The target was acyl carrier protein from the Bacillus cereus group.

Target sequence: MKHMDVKVIVYSLLKETFSIDPNYVFEEDRLKDLGIDSLEIIELIIELEKIIGRPIDDKELVFLNTVGDIIKFIATECVKS

Starting binder sequence: NLSYAEAQRLLFRMYYIIKEESEEVARERGYTGDEEVKAAVREVAEKYRPEVKFLDFLKEEAEREEEEAAQ

Computed backbone of the complex, before any changes:
Amino acid sequence: MKHMDVKVIVYSLLKETFSIDPNYVFEEDRLKDLGIDSLEIIELIIELEKIIGRPIDDKELVFLNTVGDIIKFIATECVKS
Amino acid sequence: NLSYAEAQRLLFRMYYIIKEESEEVARERGYTGDEEVKAAVREVAEKYRPEVKFLDFLKEEAEREEEEAAQ
Repeated sequence: MKHMDVKVIVYSLLKETFSIDPNYVFEEDRLKDLGIDSLEIIELIIELEKIIGRPIDDKELVFLNTVGDIIKFIATECVKS
Repeated sequence: NLSYAEAQRLLFRMYYIIKEESEEVARERGYTGDEEVKAAVREVAEKYRPEVKFLDFLKEEAEREEEEAAQ
């Protein structure tokens, strides 16, 4: 899956799940600064696991702080198949 | 004193506890639809809100202390 396709998926997820306007979201934005609280991160994790087809390890979650981090993570995981 | 990394690890452990309990609740109730499963997640997550908020506070405090120490 290409980075561009992953970006579209992630931005759609932010809009549909968290009502975040993708026009005001940039890859360098931290998730906590977009108004996603610690409990909503759980919902995000569940959706990301559906996309990649496996559980995300806690050591991997440590590096997922910005929107761009998520895009790169999914793009990398989808290529591995 | 918890470090940033320790607080973040405990917070992620709470996420997995909530996720596993939510899956069990969904299974027990026969939920198969996305909206039903999301509702189960929110229900279980609300039960653990105080612990999650406390760990999040400790993480923020550790971040400030580490930033001050980096001067």

All structures, and all judgments of whether an edit strengthened, weakened or preserved binding, were computed rather than measured.

## Variant 1

The edits F12N, K19L, R49W and E60K spanned both binder helices. Phe12 had packed on the target's Leu61 and Arg49 on its Leu39, while Lys19 and Glu60 formed salt bridges with its Glu49 and Lys32. After these edits, the binder was predicted to bind more loosely, so the starting design remained the running best. No reliable complex emerged, possibly because nonpolar packing and charge pairing were disrupted together.

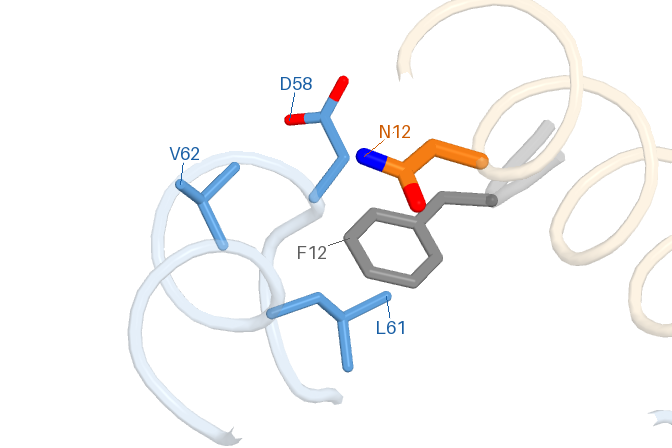
F12N near the target's Asp58, Leu61 and Val62, with the old side chain gray, the new one orange and target residues blue. Here and below, any dashes link polar atoms that lie close in one sampled model; the text counts only contacts that most of the models share.

## Variant 2

L11V and Y16N altered helix 1, where Leu11 had grazed the target's Ser38 and Tyr16 had no stable partner. The computed call was no real difference, and neither edit was kept. Val11 made no lasting contact and Asn16 only brushed the target's Asp58, suggesting that little was lost or gained.

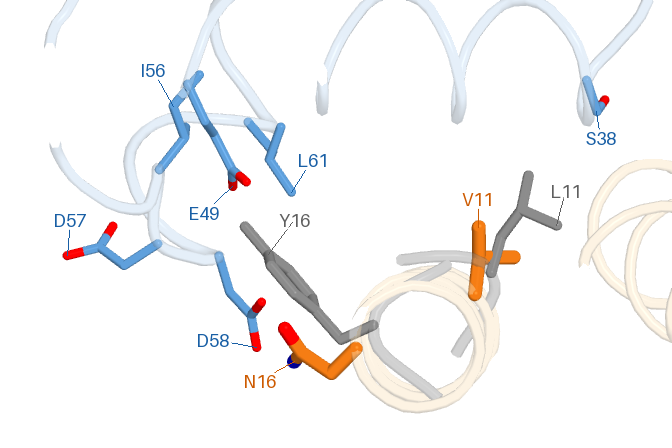
Y16N and L11V with the target's Ser38, Glu49 and Asp58.

## Variant 3

I18G removed a side chain that packed on the target's Ile42, and E60K reversed the charge facing its Lys32. Against the target, the variant was predicted to perform far worse than the running best. Its placement was uncertain, but glycine may have left a cavity and loosened helix 1, while lysine may have repelled Lys32.

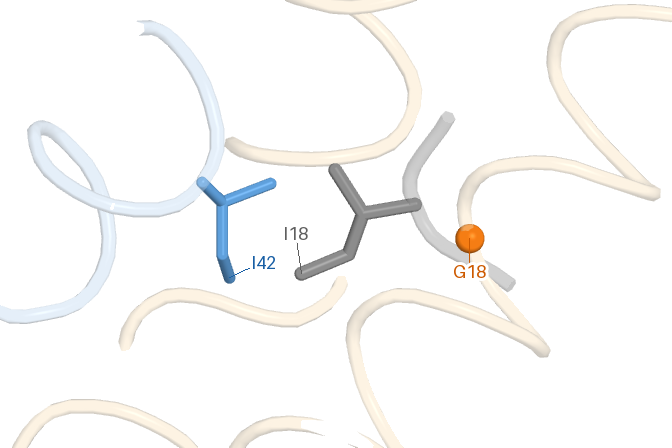
I18G beside the target's Ile42.

## Variant 4

D34Q and D56Q neutralized helix 2 residues that had formed a salt bridge with the target's Lys50 and a hydrogen bond with its Ser38, respectively. The complex was expected to form less readily. No dependable structure showed why, although glutamine cannot form a salt bridge and generally accepts hydrogen bonds more weakly than a carboxylate.

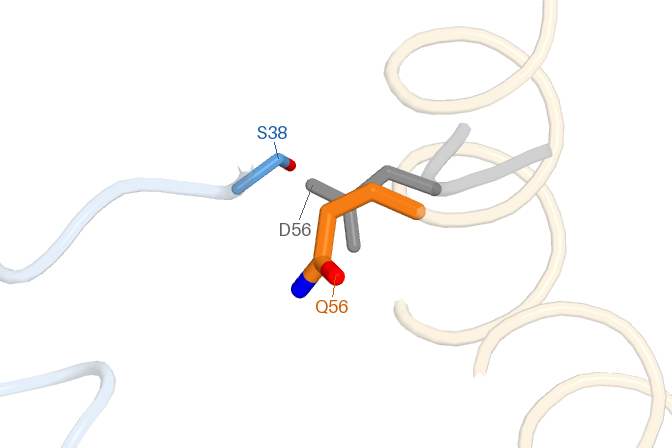
D56Q beside the target's Ser38.

## Variant 5

This variant combined L11M, Y15W, D34N and R49Y. Tyr15 had lain against the target's Ile41, Ile42 and Ile45, and the other residues had met its Ser38, Lys50 and Leu39, respectively. Benchmarked against the running best, it ranked far lower for predicted binding. The binding mode was unresolved, though larger rings may have crowded the interface.

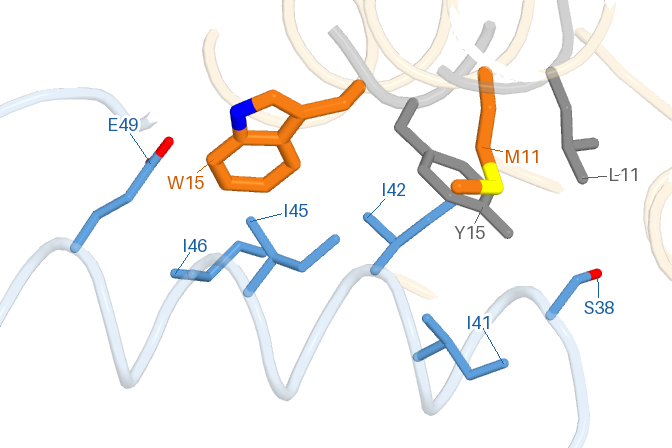
Y15W and L11M with the target's Ser38, Ile41, Ile42 and Ile45.

## Variant 6

R9H, K19T, A45P and R49Q came together. Arg9 had grazed the target's Asp58, Lys19 had engaged its Ile46 and Glu49, and Ala45 and Arg49 had bordered its Leu39. The predicted consequence for complex formation was a large loss. No trustworthy arrangement was found; proline may have distorted helix 2, and threonine lacked lysine's reach and charge.

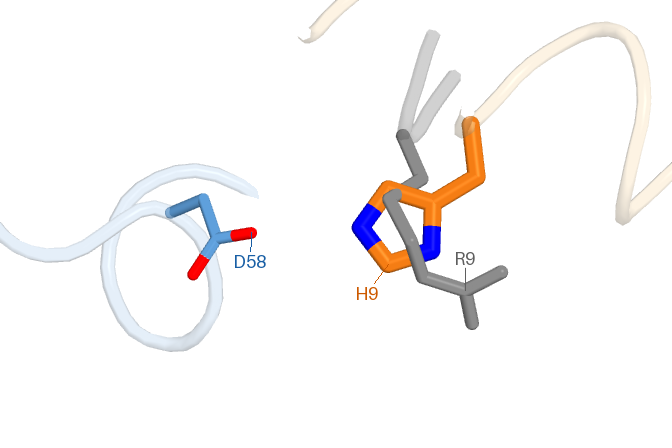
R9H near the target's Asp58, with the variant superimposed on the earlier design's pose.

## Variant 7

Y16R and K59M replaced binder residues that had no consistent target contact. After these edits, the binder was predicted to bind more tightly, and the variant became the running best. Arg16 formed a salt bridge with the target's Asp58, while Met59 stayed unengaged. The charge pair was the likelier cause, since neutral asparagine at position 16 had brought no evident gain.

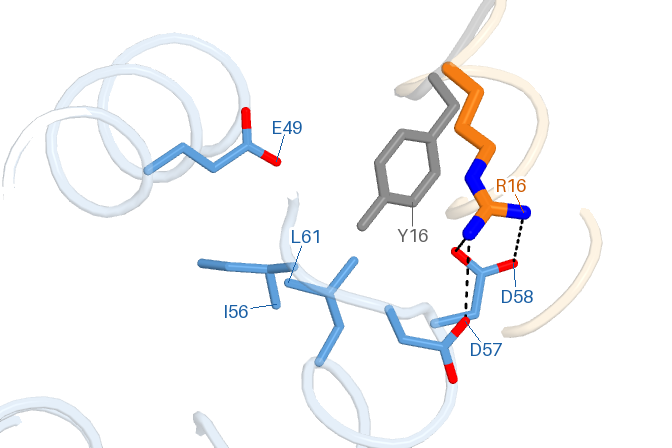
Y16R with the target's Glu49, Ile56, Asp57, Asp58 and Leu61.

## Variant 8

L11E, F12A and D56N came next. In the running best, Leu11 and Asp56 contacted the target's Ser38, and Phe12 covered its Asp58, Leu61 and Val62. The computed call was weaker binding. Glu11 paired with the target's Lys32 and polar contacts appeared elsewhere, but Ala12 no longer reached Val62 and Asn56 lost the Ser38 hydrogen bond. Helix 2 also lost packing on the target's Glu43 and Ile46, and the additions apparently did not compensate.

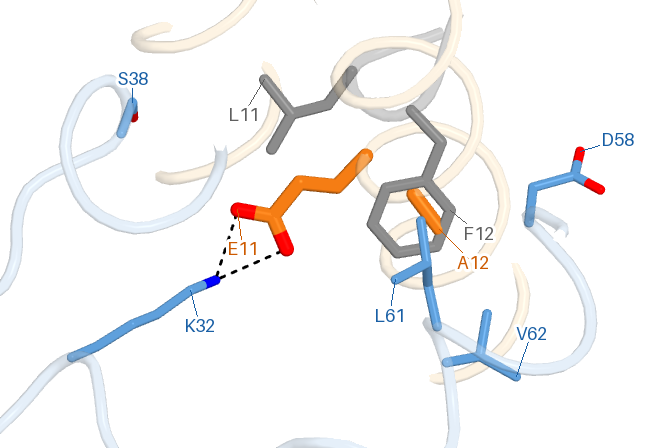
F12A and L11E with the target's Lys32, Ser38, Asp58, Leu61 and Val62.

## Variant 9

F12L replaced the ring on the target's Asp58, Leu61 and Val62, and K38I replaced a lysine loosely bordering its Thr17, Glu43 and Glu47. The variant was predicted to perform worse than the running best. Ile38 remained peripheral, while Leu12, like alanine, missed Val62. Phenylalanine's breadth may therefore have mattered, although removing a positive charge near target glutamates could also have contributed.

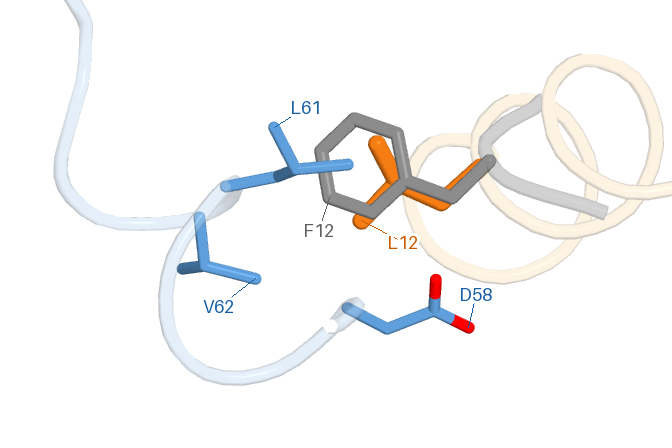
F12L with the target's Asp58, Leu61 and Val62.

## Variant 10

Y15E, V41L, R42Q and L55I were combined. Tyr15 had hydrogen-bonded to the target's Ser38 backbone and packed on its isoleucines, Val41 had touched its Ile42 and Ile46, Arg42 had paired with its Glu43, and Leu55 had no steady partner. The complex was expected to form more readily, making this the running best.

The binder shifted. Glu15 packed on the target's Ile42, Ile45 and Ile46 despite lying near its like-charged Glu49, while Leu11 gained contact with Ile42 and Ile18 with Ile46. Leu41 retained Ile46, Gln42 only skimmed the target, and Ile55 stayed unengaged. Better nonpolar seating may have outweighed lost salt bridges to the target's Lys32, Glu43 and Lys50, but no single edit could be credited.

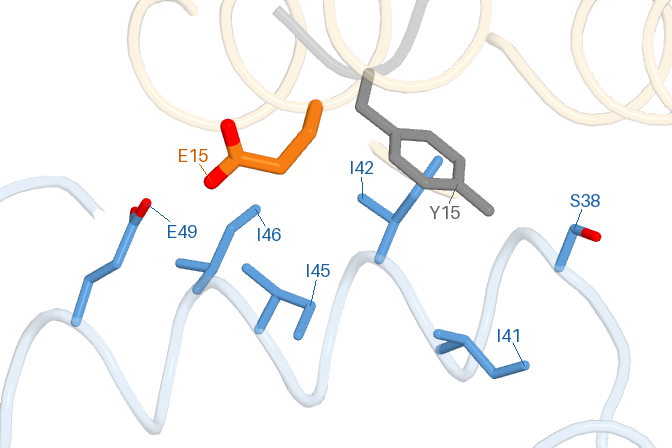
Y15E with the target's Ser38, Ile41, Ile42, Ile45, Ile46 and Glu49.

## Variant 11

This variant carried L11S, R16H, K19L and V52L. Leu11 and Val52 had both packed on the target's Ser38 and Ile42, while Arg16 and Lys19 had paired with its Asp58 and Glu49. It ranked far below the running best for predicted binding. No convincing complex formed, plausibly because the edits removed positive charges and reshaped the packing around Ile42.

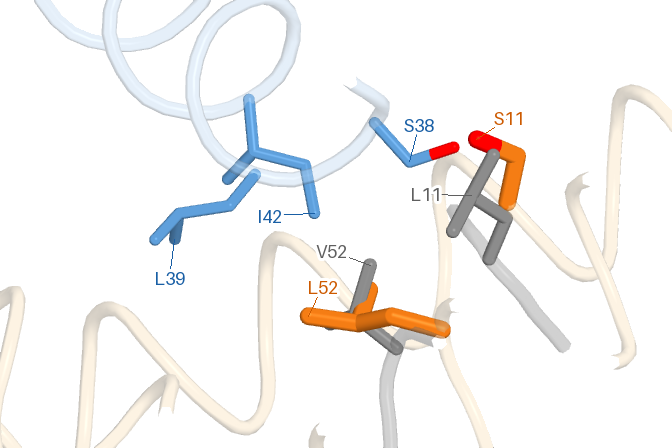
V52L and L11S with the target's Ser38, Leu39 and Ile42.

## Variant 12

E20A, A45L and D56E followed. Glu20 had no regular partner, Ala45 touched the target's Leu39 and Glu43, and Asp56 hydrogen-bonded to its Ser38. The predicted consequence was a gain in binding, and all three edits were carried forward. Ala20 stayed unengaged, but Leu45 extended to the target's Ile42 and Glu56 bonded to both the side chain and backbone of Ser38. Gln42 also hydrogen-bonded to the target's Glu43, and Glu63 regained its Lys32 partner. The longer side chains probably filled the interface better.

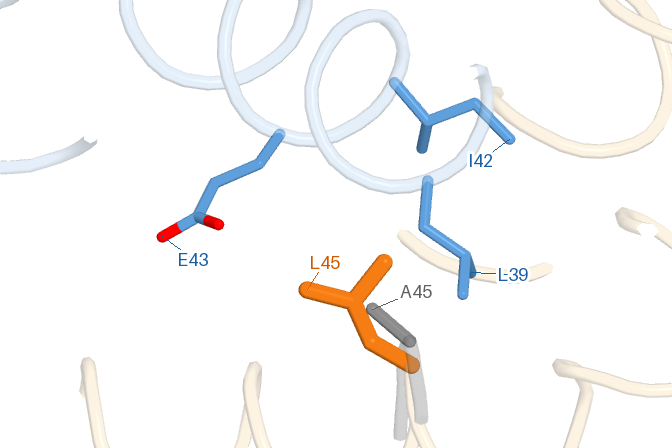
A45L with the target's Leu39, Ile42 and Glu43.

## Variant 13

R9D and R49M replaced arginines that had brushed the target's Asp58 and packed on its Leu39, respectively. After these edits, the binder was predicted to bind much more loosely. Met49 preserved the packing, whereas Asp9 placed negative charge near Asp58. Repulsion was a likely contributor, as was the loss of positive charge facing an acidic target.

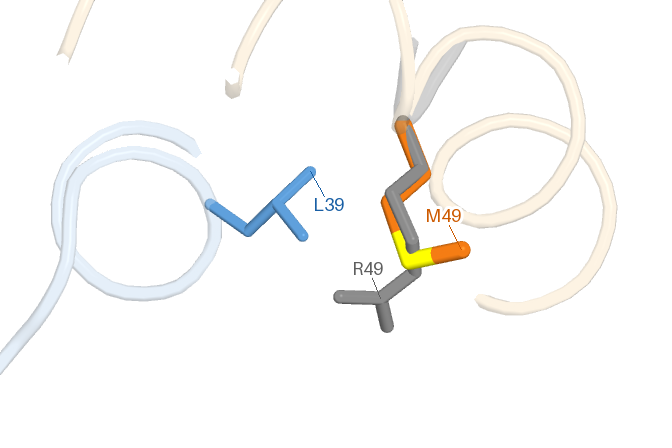
R49M beside the target's Leu39.

## Variant 14

F12M, K19Y and E56L changed residues that had engaged the target's Leu61 patch, Glu49 and Ser38, respectively. The computed call was far weaker binding. The new contacts could not be established, but tyrosine could not supply lysine's charge, nor leucine glutamate's hydrogen bonds.

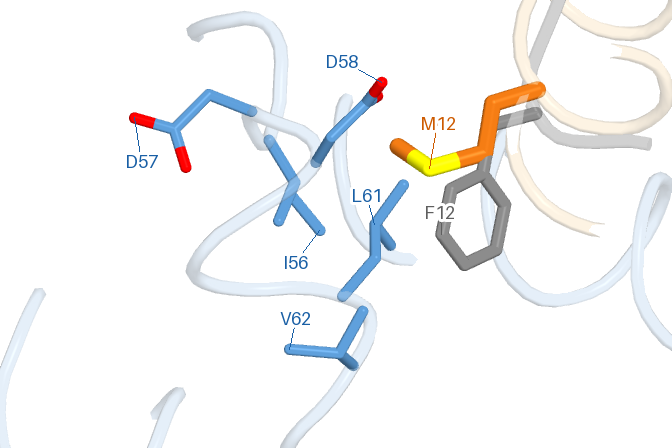
F12M near the target's Asp58, Leu61 and Val62, with the variant overlaid on the earlier design's pose.

## Variant 15

F12N, L45I, R49Q and E56D were combined. Phe12 had covered the target's Leu61 and Val62, Leu45 and Arg49 its Leu39, and Glu56 its Ser38. The variant was predicted to perform far worse than the running best, with no well-defined complex. Aspartate had been tolerated at position 56, so altered packing seemed the likelier explanation.

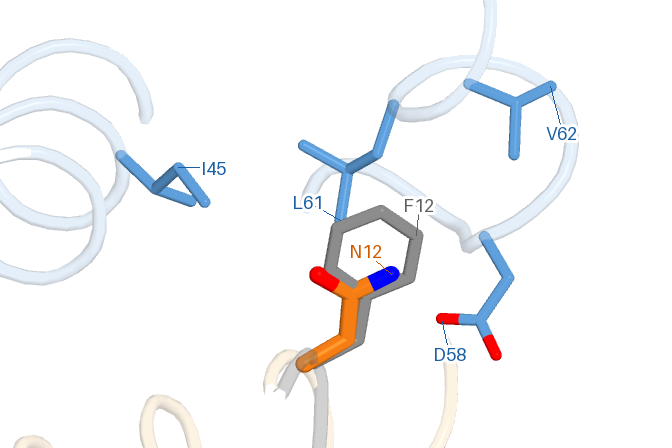
F12N near the target's Ile45, Asp58, Leu61 and Val62, with the variant placed on the earlier design's pose.

## Variant 16

R9H altered the residue skirting the target's Asp58, and E15W the one lying across its Ile42, Ile45 and Ile46. The complex was expected to form far less readily. His9 remained marginal, while Trp15 reached the target's Ile41, Leu61 and Ser38 backbone. However, the binder's Leu11, Ile18 and Val52 all lost their packing on Ile42, suggesting that the bulky ring wedged the surfaces apart.

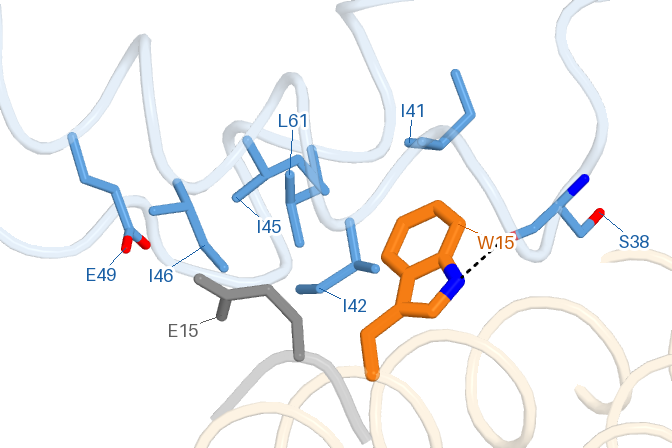
E15W with the target's Ser38, Ile41, Ile42, Ile45, Ile46, Glu49 and Leu61.

## Variant 17

Q42R replaced a glutamine hydrogen-bonded to the target's Glu43, and V52I enlarged a residue packed on its Ser38, Leu39 and Ile42. The variant ranked about equally with the running best for predicted binding and was not adopted. Ile52 kept the same partners, and Arg42 formed a salt bridge with Glu43. The binder's Arg16 meanwhile lost a bridge to the target's Glu49, perhaps offsetting that gain.

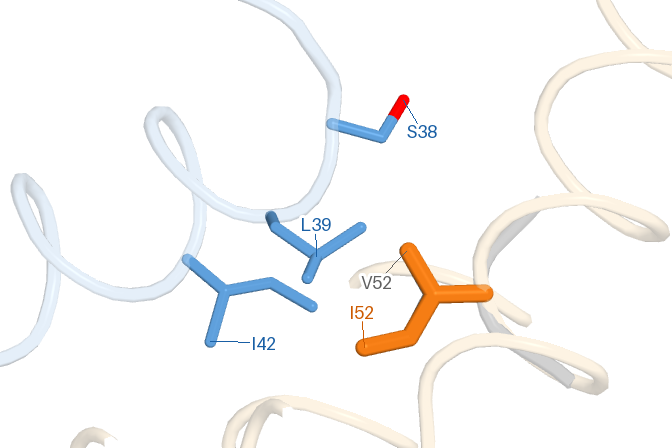
V52I with the target's Ser38, Leu39 and Ile42.

## What the predictions favored

The best design was variant 12, predicted to bind far better than the start. It carried Y15E, Y16R, E20A, V41L, R42Q, A45L, L55I, D56E and K59M.

Final binder sequence: NLSYAEAQRLLFRMERIIKAESEEVARERGYTGDEEVKAALQEVLEKYRPEVKFIEFLMEEAEREEEEAAQ

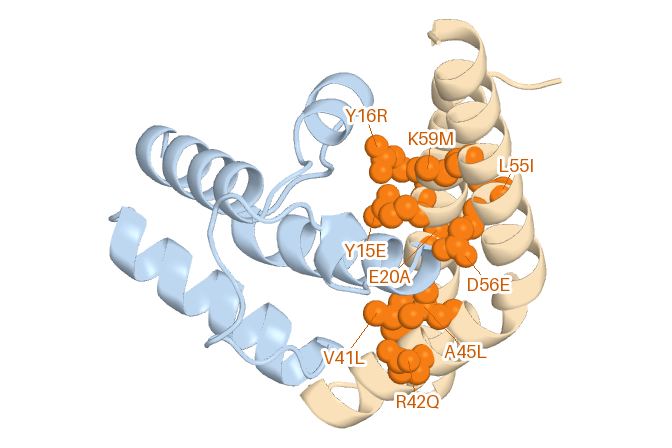
The final complex, with the target pale blue, the binder pale orange and side chains differing from the start shown as orange spheres.

The predictions favored close nonpolar packing on the target's Leu39, Ile42 and Ile46, supplied by aliphatic side chains at binder positions 11, 18, 41, 45 and 52. Phenylalanine at 12 covered the target's Leu61 and Val62, and glutamate at 15 fitted against its isoleucines. Around this core, the binder's Arg16 and Lys19 matched the target's acidic Glu49, with Arg16 also reaching Asp58, while Arg49 lay along Leu39. A carboxylate at binder position 56 suited the target's Ser38, Glu63 met its Lys32, and either glutamine or arginine at 42 served its Glu43.

Because edits were always combined, individual contributions remained inferences. With that caveat, the predictions favored avoiding smaller residues at binder position 12, tryptophan at 15, glycine or proline in the interface helices, negative charge at 9, positive charge at 60, and loss of the charges at 19, 49 and 56.